The target is the HTH-type transcriptional regulator AdhR from Clostridium.

Target sequence: MKNRFTIKEVAKLTGLSEHTLRFYEKQQLIKNISRDENGYRTYSDFDIEWIHFLIKVKNTGMPLNELQKYSELMAQGNLTLPEREKMLLKHRERVENEISDLTHTLTKINEKLDRYHTLMNQLKSV

Starting nanobody, numbered sequentially along its chain: DVQLVESGGGLVQPGGSLRLSCAASESTVAGKTIAWYRQGPGEQRELVAVILRLGTILYADSVKGRFTISRDNAKNMVYLLMSNLRPEDTAVYYCNRDRDGPWGQGTQVTVSS

Predicted complex (target, then binder):
């Protein structure tokens, strides 16, 4: 089979440990991983694309149960595309809200830093 | 099932740069997963970079930020731009579409003062 990658290669590419990759498979986050003639896992380019995306949405707060549902819907093929789009639109809104909140917080931090620099300069002018 | 031909290797000082080329003669590189591997003296061949079928690019941690893979569909070429080279990057570099398929002769990269 073309474009077959070992678990060691996928770990190097994704920054995950081999243990984490096996755990993700056990948790149904990664589905339908093939085995070679010796019984070792082989990953396709589609598997790597999914793992790469999975890491991004997990790290931006997509809940485990949504990740599992998305993975299951992917395994069912193109008939589930409308539901998968709906899930991504929901997560996009979640990420957009987090960016807004972080931007507001950064503004408040900078205002406090400015006040501290002013106060510290006043302490120095003895 | 497709043999790719590597070129562009050479001797370079630490901190230097090289661009490796991967040419396909009998099929297109467009829409295909192409990977660069390297094999140092006495070492097993290891994956360093890949451009996946849909265009996603991934790097091994050891080369991330220093190596850039790219594809030129008009020229039917895949490139590996290596920057800030280190002695541990010394290896024969190979490109391949099929991990179990025929490997080319590779191109030697030597990083030494």
């Amino acid at each position: 089979m073309k474009n077959r990658f070992t678990i060691k290669e996928v770990a190097k590419l994704t920054g995950l440990s081999e243990h984490t990759l096996r755990f993700y498979e056990k948790q149904q986050l990664i589905k339908n991983i093939s085995r070679d003639e010796n019984g070792y896992r082989t990953y396709s380019d589609f598997d790597i694309e999914w793992i790469h995306f999975l890491i991004k949405v997990k790290n931006t707060g997509m809940p485990l149960n949504e990740l599992q549902k998305y993975s299951e819907l992917m395994a069912q093929g193109n008939l589930t595309l409308p539901e998968r789009e709906k899930m991504l639109l929901k997560h996009r809104e979640r990420v957009e809200n987090e960016i807004s909140d972080l931007t507001h917080t950064l503004t408040k931090i900078n205002e406090k830093l400015d006040r501290y620099h002013t106060l510290m300069n006043q302490l120095k002018s003895v | 099932d497709v043999q790719l031909v590597e070129s562009g290797g050479g001797l370079v000082q630490p901190g230097g740069s090289l661009r490796l080329s991967c040419a396909a003669s009998e099929s297109t590189v467009a829409g295909k997963t192409i990977a660069w591997y390297r094999q140092g003296p006495g070492e097993q061949r290891e994956l360093v970079a890949v451009i996946l079928r849909l265009g996603t690019i991934l790097y091994a941690d050891s080369v991330k930020g220093r190596f850039t893979i790219s594809r030129d569909n008009a020229k039917n070429m895949v490139y590996l731009l290596m920057s800030n080279l280190r002695p541990e990057d010394t290896a024969v570099y190979y490109c391949n579409r099929d991990r179990d398929g025929p490997w080319g002769q590779g191109t030697q990269v030597t990083v030494s003062s």

Every structure and binding outcome here is computed, and none is measured.

## Round 1: Arg99Asp

Arg99Asp is a predicted loss for binding. In the starting nanobody, Arg99 of CDR3 forms a salt bridge with the target's Glu9. Aspartate shortens the side chain and reverses its charge, which probably turns attraction into repulsion. The variant cannot be placed reliably on the target, and the starting design remains the running best.

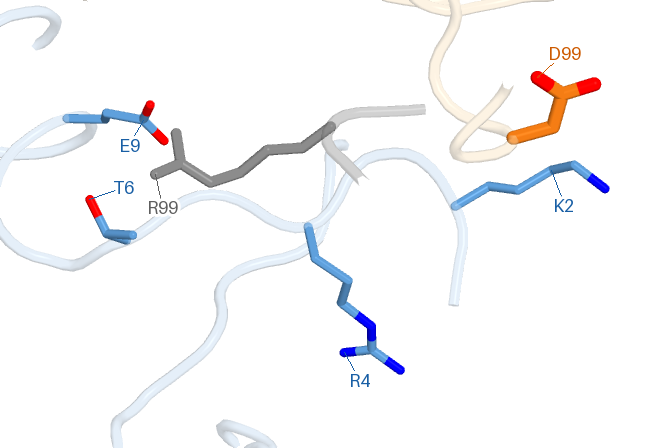
Arg99Asp is laid onto the earlier pose near target Lys2, Arg4, Thr6 and Glu9, with the old side chain gray, the new one orange and target residues blue. Only one of the repeated predictions is pictured each time, with dashes for its possible hydrogen bonds; the text goes by what most predictions agree on, which may be fewer bonds.

## Round 2: Leu58Trp

In the prediction, Leu58Trp appears to compromise binding. Leu58 of CDR2 rests against the target's Leu13 and His52. Tryptophan is also hydrophobic, but its double ring may be too bulky for this spot. No convincing complex emerges, and the swap is dropped.

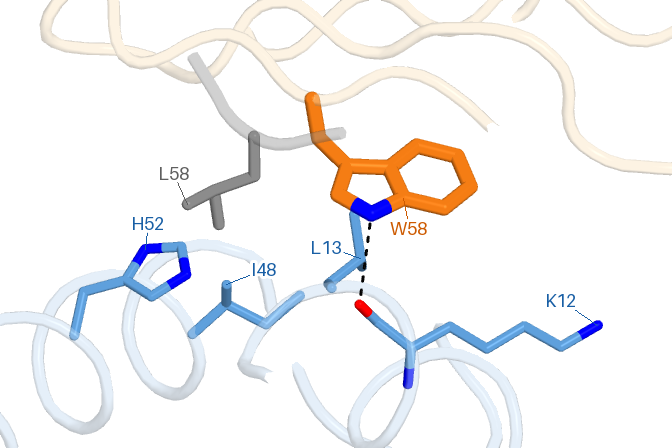
Leu58Trp is shown with target Lys12, Leu13, Ile48 and His52.

## Round 3: Leu54Asn+Thr56Arg

Computed against the running best, Leu54Asn+Thr56Arg comes out negative for binding. In CDR2, Leu54 only grazes the target's Glu49, while Thr56 hydrogen-bonds to it. Arginine could in principle pair with that glutamate, but may be too long to do so from here. With the variant's placement uncertain, neither swap can be singled out, and both are discarded.

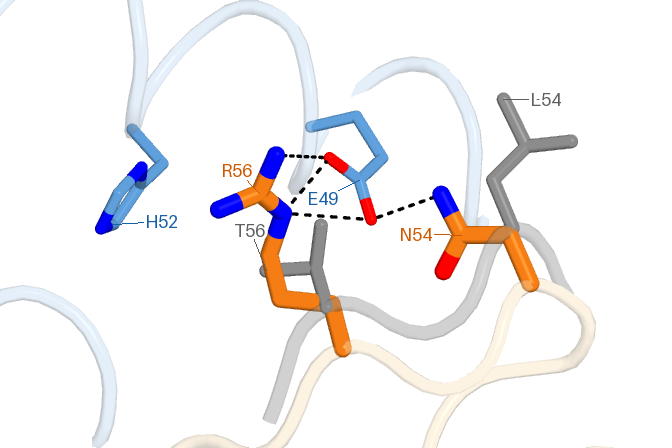
Leu54Asn+Thr56Arg is shown with target Glu49 and His52.

## Round 4: Thr33Tyr+Leu52Ile+Leu58Arg

The Thr33Tyr+Leu52Ile+Leu58Arg combination reduces predicted affinity. Thr33 of CDR1 touches the target's Asn3 and hydrogen-bonds to its Asp45. In CDR2, Leu52 lies against target Ile48 and Glu49, and Leu58 against target Leu13 and His52. Added bulk, altered branching or a charge in a hydrophobic contact could each be responsible, but there is no dependable pose to decide. None of the swaps is kept.

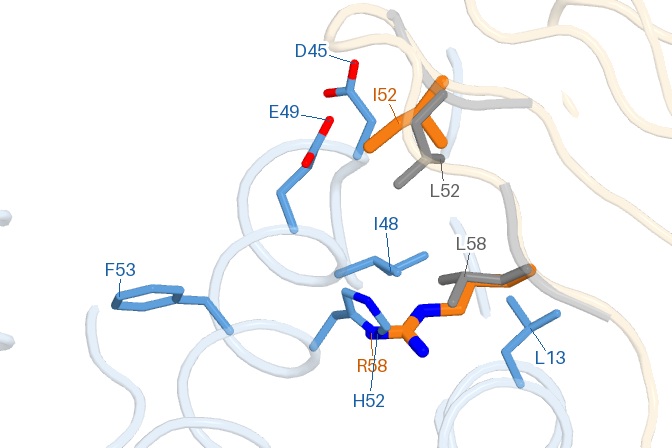
Leu52Ile and Leu58Arg are laid onto the earlier pose beside target Leu13, Asp45, Ile48, Glu49, His52 and Phe53.

## Round 5: Thr33Ser+Leu58Ile+Arg97Lys

Thr33Ser+Leu58Ile+Arg97Lys is expected to yield a looser binder. Each swap is conservative: binder Thr33 loses a methyl group beside target Asn3, binder Leu58 shifts its branch point, and CDR3's Arg97, which just brushes Asn3, keeps its charge. Even so, the modelled complex becomes unreliable, suggesting that exact shape matters at one or more of these positions. The running best stands.

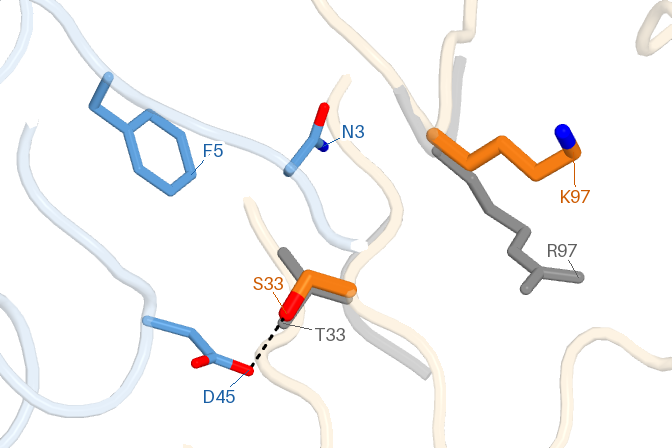
Thr33Ser and Arg97Lys are shown with target Asn3, Phe5 and Asp45.

## Round 6: Leu54Ala+Thr56Ile

Leu54Ala+Thr56Ile is predicted to be binding-neutral. Binder Ala54, like the leucine before it, hardly reaches target Glu49. Binder Ile56 gives up the hydrogen bond to Glu49 and instead presses against it and target His52, while binder Leu52 loses its own Glu49 contact. Isoleucine shares threonine's beta-branched shape, so the new packing may offset these losses. The pair is not carried forward.

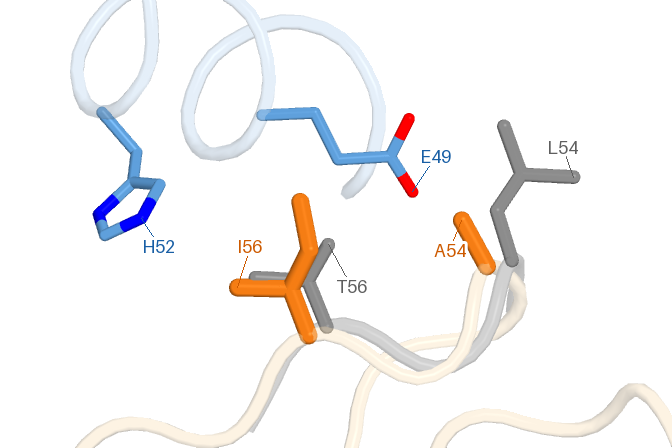
Leu54Ala+Thr56Ile is shown with target Glu49 and His52.

## Round 7: Arg53Lys

As modelled, Arg53Lys appears to be neutral. Arg53 of CDR2 forms a salt bridge with the target's Asp45 and leans on its Phe46. Lysine keeps the bridge and trades the Phe46 contact for packing against Asp45, so either positive side chain seems to serve. The running best retains arginine.

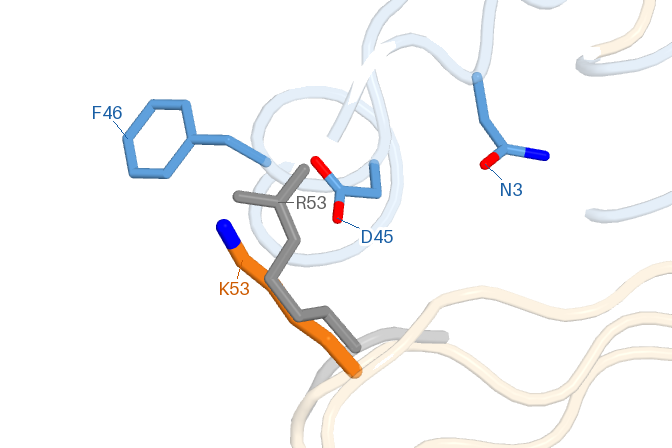
Arg53Lys is shown with target Asn3, Asp45 and Phe46.

## Round 8: Val50Ile+Arg53Lys+Leu58Val

For Val50Ile+Arg53Lys+Leu58Val versus the running best, the computed outcome is negative. Val50 and Leu58 of CDR2 both contact target Leu13, and the swaps enlarge one while shrinking the other. Since Arg53Lys alone is neutral, this reshaped hydrophobic patch is the likelier cause, though the new contacts cannot be read with confidence. All three swaps are set aside.

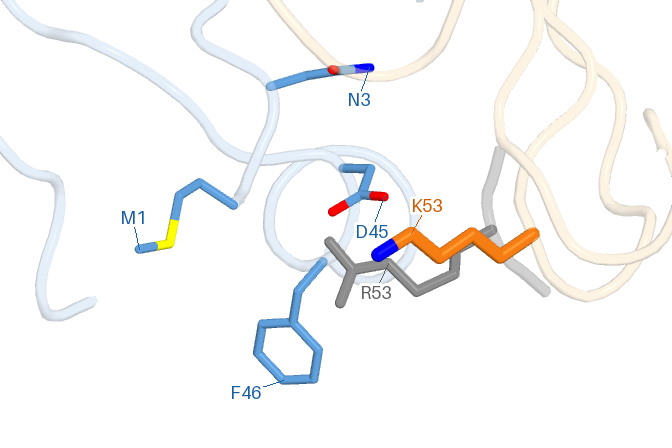
Arg53Lys is shown with target Met1, Asn3, Asp45 and Phe46.

## Round 9: Tyr59Glu

The Tyr59Glu swap enhances predicted affinity for the target. Both residues at this CDR2 position only skim the target's Lys12 and Leu13, so direct contacts do not explain the gain. Longer-range attraction between the new glutamate and Lys12 is one possibility. This variant becomes the running best.

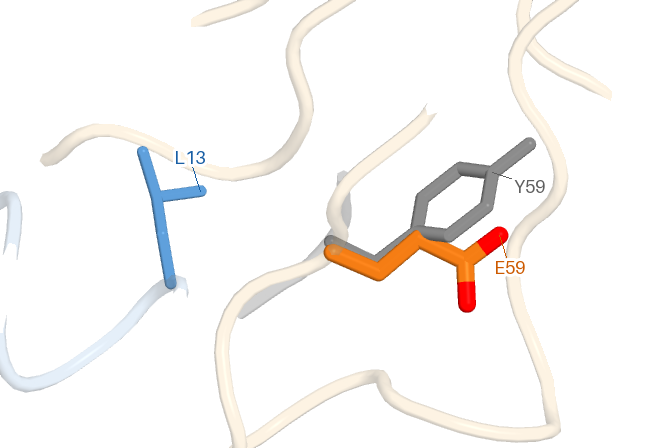
Tyr59Glu is shown with target Leu13.

## Round 10: Arg53Lys+Leu54Tyr+Arg97Thr

Applied to this binder, Arg53Lys+Leu54Tyr+Arg97Thr yields tighter predicted binding. Binder Tyr54 settles against target Glu49, which leucine scarcely reaches, and binder Leu58 gains a contact with target Ile48. Binder Lys53 stays against target Asp45 but loses the salt bridge.

In the running best, binder Arg97 makes a backbone hydrogen bond with target Asn3 but sits near the like charge of target Lys2. Threonine has little contact with either. Better packing and relief of repulsion may both contribute, though neither is isolated. All three swaps are carried forward.

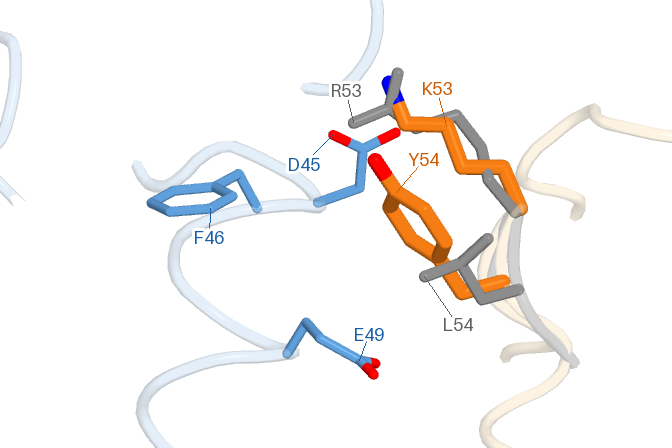
Arg53Lys and Leu54Tyr are shown with target Asp45, Phe46 and Glu49.

## Round 11: Leu58Ser

Leu58Ser is a large predicted loss for binding. Binder Leu58 now contacts the target's Leu13, Ile48 and His52, and a small polar serine probably cannot cover that mostly hydrophobic surface. The variant finds no trustworthy binding position, so leucine stays.

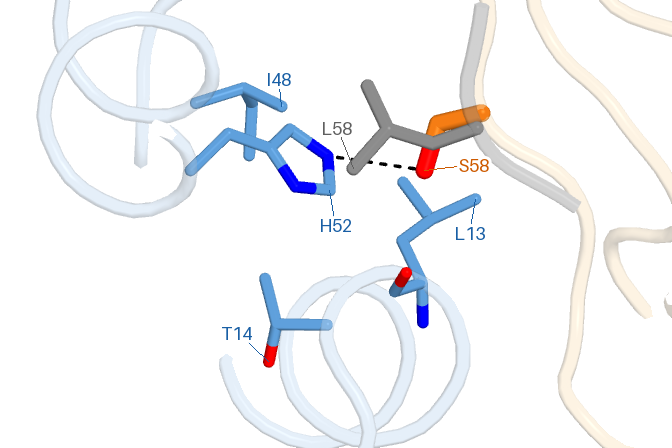
Leu58Ser is shown with target Leu13, Thr14, Ile48 and His52.

## Round 12: Tyr54Lys+Leu58Phe

By the calculation, Tyr54Lys+Leu58Phe appears to compromise binding severely. Lysine offers target Glu49 an opposite charge but removes the ring resting on it. Phenylalanine brings a rigid ring to where leucine fits against target Leu13, Ile48 and His52. Either could do the damage, and the complex is too uncertain to tell. Neither swap is kept.

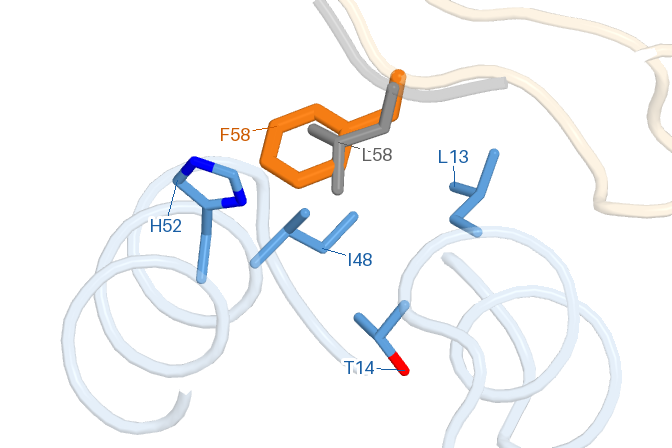
Leu58Phe is shown with target Leu13, Thr14, Ile48 and His52.

## Round 13: Tyr54His

Computed against the running best, Tyr54His is strongly negative for binding. The binder's tyrosine lies against target Glu49, whereas the smaller histidine ring makes only glancing contact. Lost packing probably contributes, but may not explain so large a drop, since leucine and alanine also make little contact in earlier designs. Tyrosine stays.

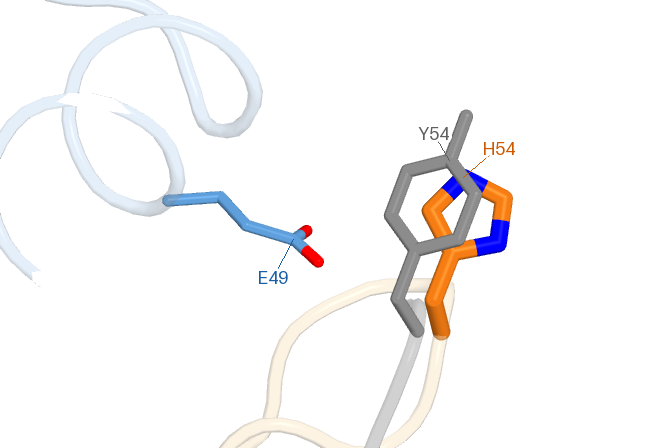
Tyr54His is shown with target Glu49.

## Round 14: Lys32Leu+Ile57Glu

The Lys32Leu+Ile57Glu pair enhances modelled affinity. Neither position 32 in CDR1 nor position 57 in CDR2 has a consistent target contact, before or after. Elsewhere, binder Arg99 gains a hydrogen bond to the backbone of target Arg4, and binder Leu58 loses its contact with target Ile48. The effect seems indirect, perhaps through loop shape or a more negative overall charge. Both swaps join the running best.

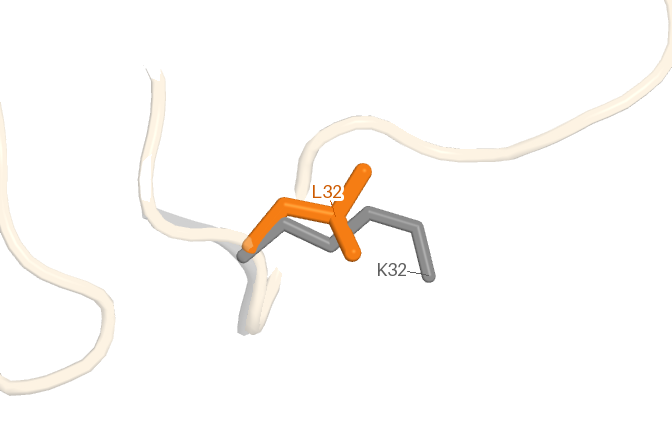
Lys32Leu is shown with no target residue close enough to draw.

## Round 15: Thr56Gln

Thr56Gln is expected to yield a much looser binder. Binder Thr56 hydrogen-bonds to target Glu49 and sits against target His52, while glutamine hardly engages either. Although glutamine can form hydrogen bonds, its length probably misplaces the polar group. Together with the earlier tolerance of isoleucine, this suggests that a compact, beta-branched shape matters. Threonine is retained.

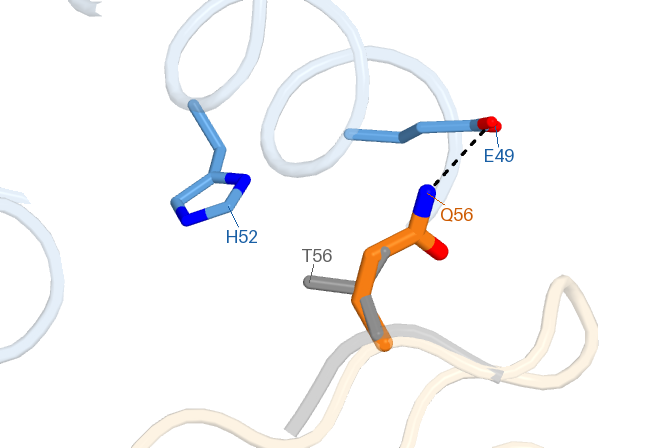
Thr56Gln is shown with target Glu49 and His52.

## Round 16: Thr56Arg+Leu58Asp+Arg99Tyr

Thr56Arg+Leu58Asp+Arg99Tyr is a heavy loss for predicted binding. The swaps replace the threonine bonded to target Glu49, put a charge where leucine meets target Leu13, and remove the arginine that links to target Glu9 and the Arg4 backbone. No credible pose results, and the loss cannot be divided among them. The running best is unchanged.

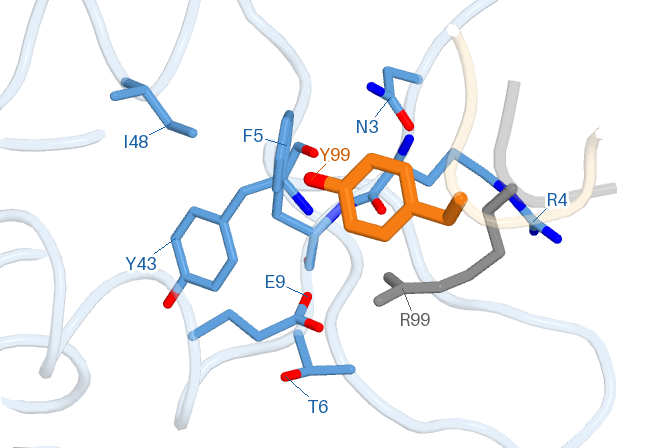
Arg99Tyr is laid onto the earlier pose near target residues including Asn3, Arg4, Phe5, Thr6 and Glu9.

## The resulting design

The overall best is the round 14 design, carrying Lys32Leu+Arg53Lys+Leu54Tyr+Ile57Glu+Tyr59Glu+Arg97Thr. It is predicted to bind far better than the start, although confidence in its interface is moderate.

Final sequence: DVQLVESGGGLVQPGGSLRLSCAASESTVAGLTIAWYRQGPGEQRELVAVILKYGTELEADSVKGRFTISRDNAKNMVYLLMSNLRPEDTAVYYCNTDRDGPWGQGTQVTVSS

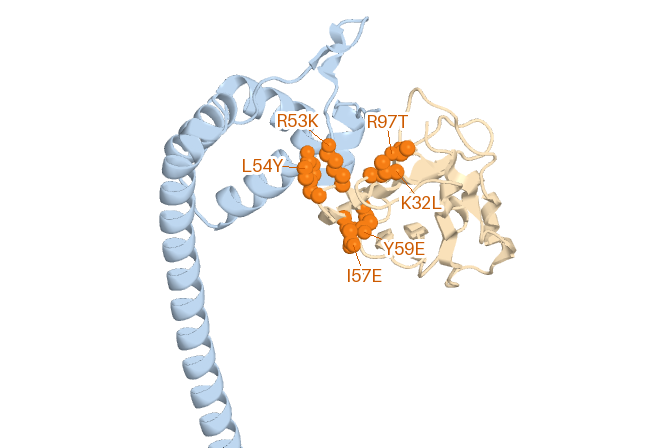
The final complex shows the target in pale blue and the binder in pale orange, with side chains that differ from the start as orange spheres.

## What AdhR wants from a binder

The predictions favor a hydrophobic center in which binder Leu47, Val50 and Leu58 surround target Leu13, with Leu52 of the binder against target Ile48. Leucine is preferred at position 58: every variant replacing it fares worse, though only tryptophan and serine are tried alone.

Along the target's acidic Asp45 and Glu49, the favored binder has small hydrogen-bonding threonines at 33 and 56, arginine or lysine at 53, and tyrosine at 54, whose ring also reaches target Asp45 and Phe46 in the final model. Charge pairs complete the interface: binder Arg99 with target Glu9, and the untested binder Glu46 and Asp100 with target Lys12 and Arg4, respectively. Binder Asp61 adds a backbone hydrogen bond to that lysine.

All three gains involve positions with little or no initial side-chain contact, and all make the binder more negative, although charge is not established as the cause. The predictions therefore favor refining the rim while preserving the center, and avoiding an acid at 99, long side chains at 56, loss of the tyrosine at 54, and bulky or polar replacements at 58.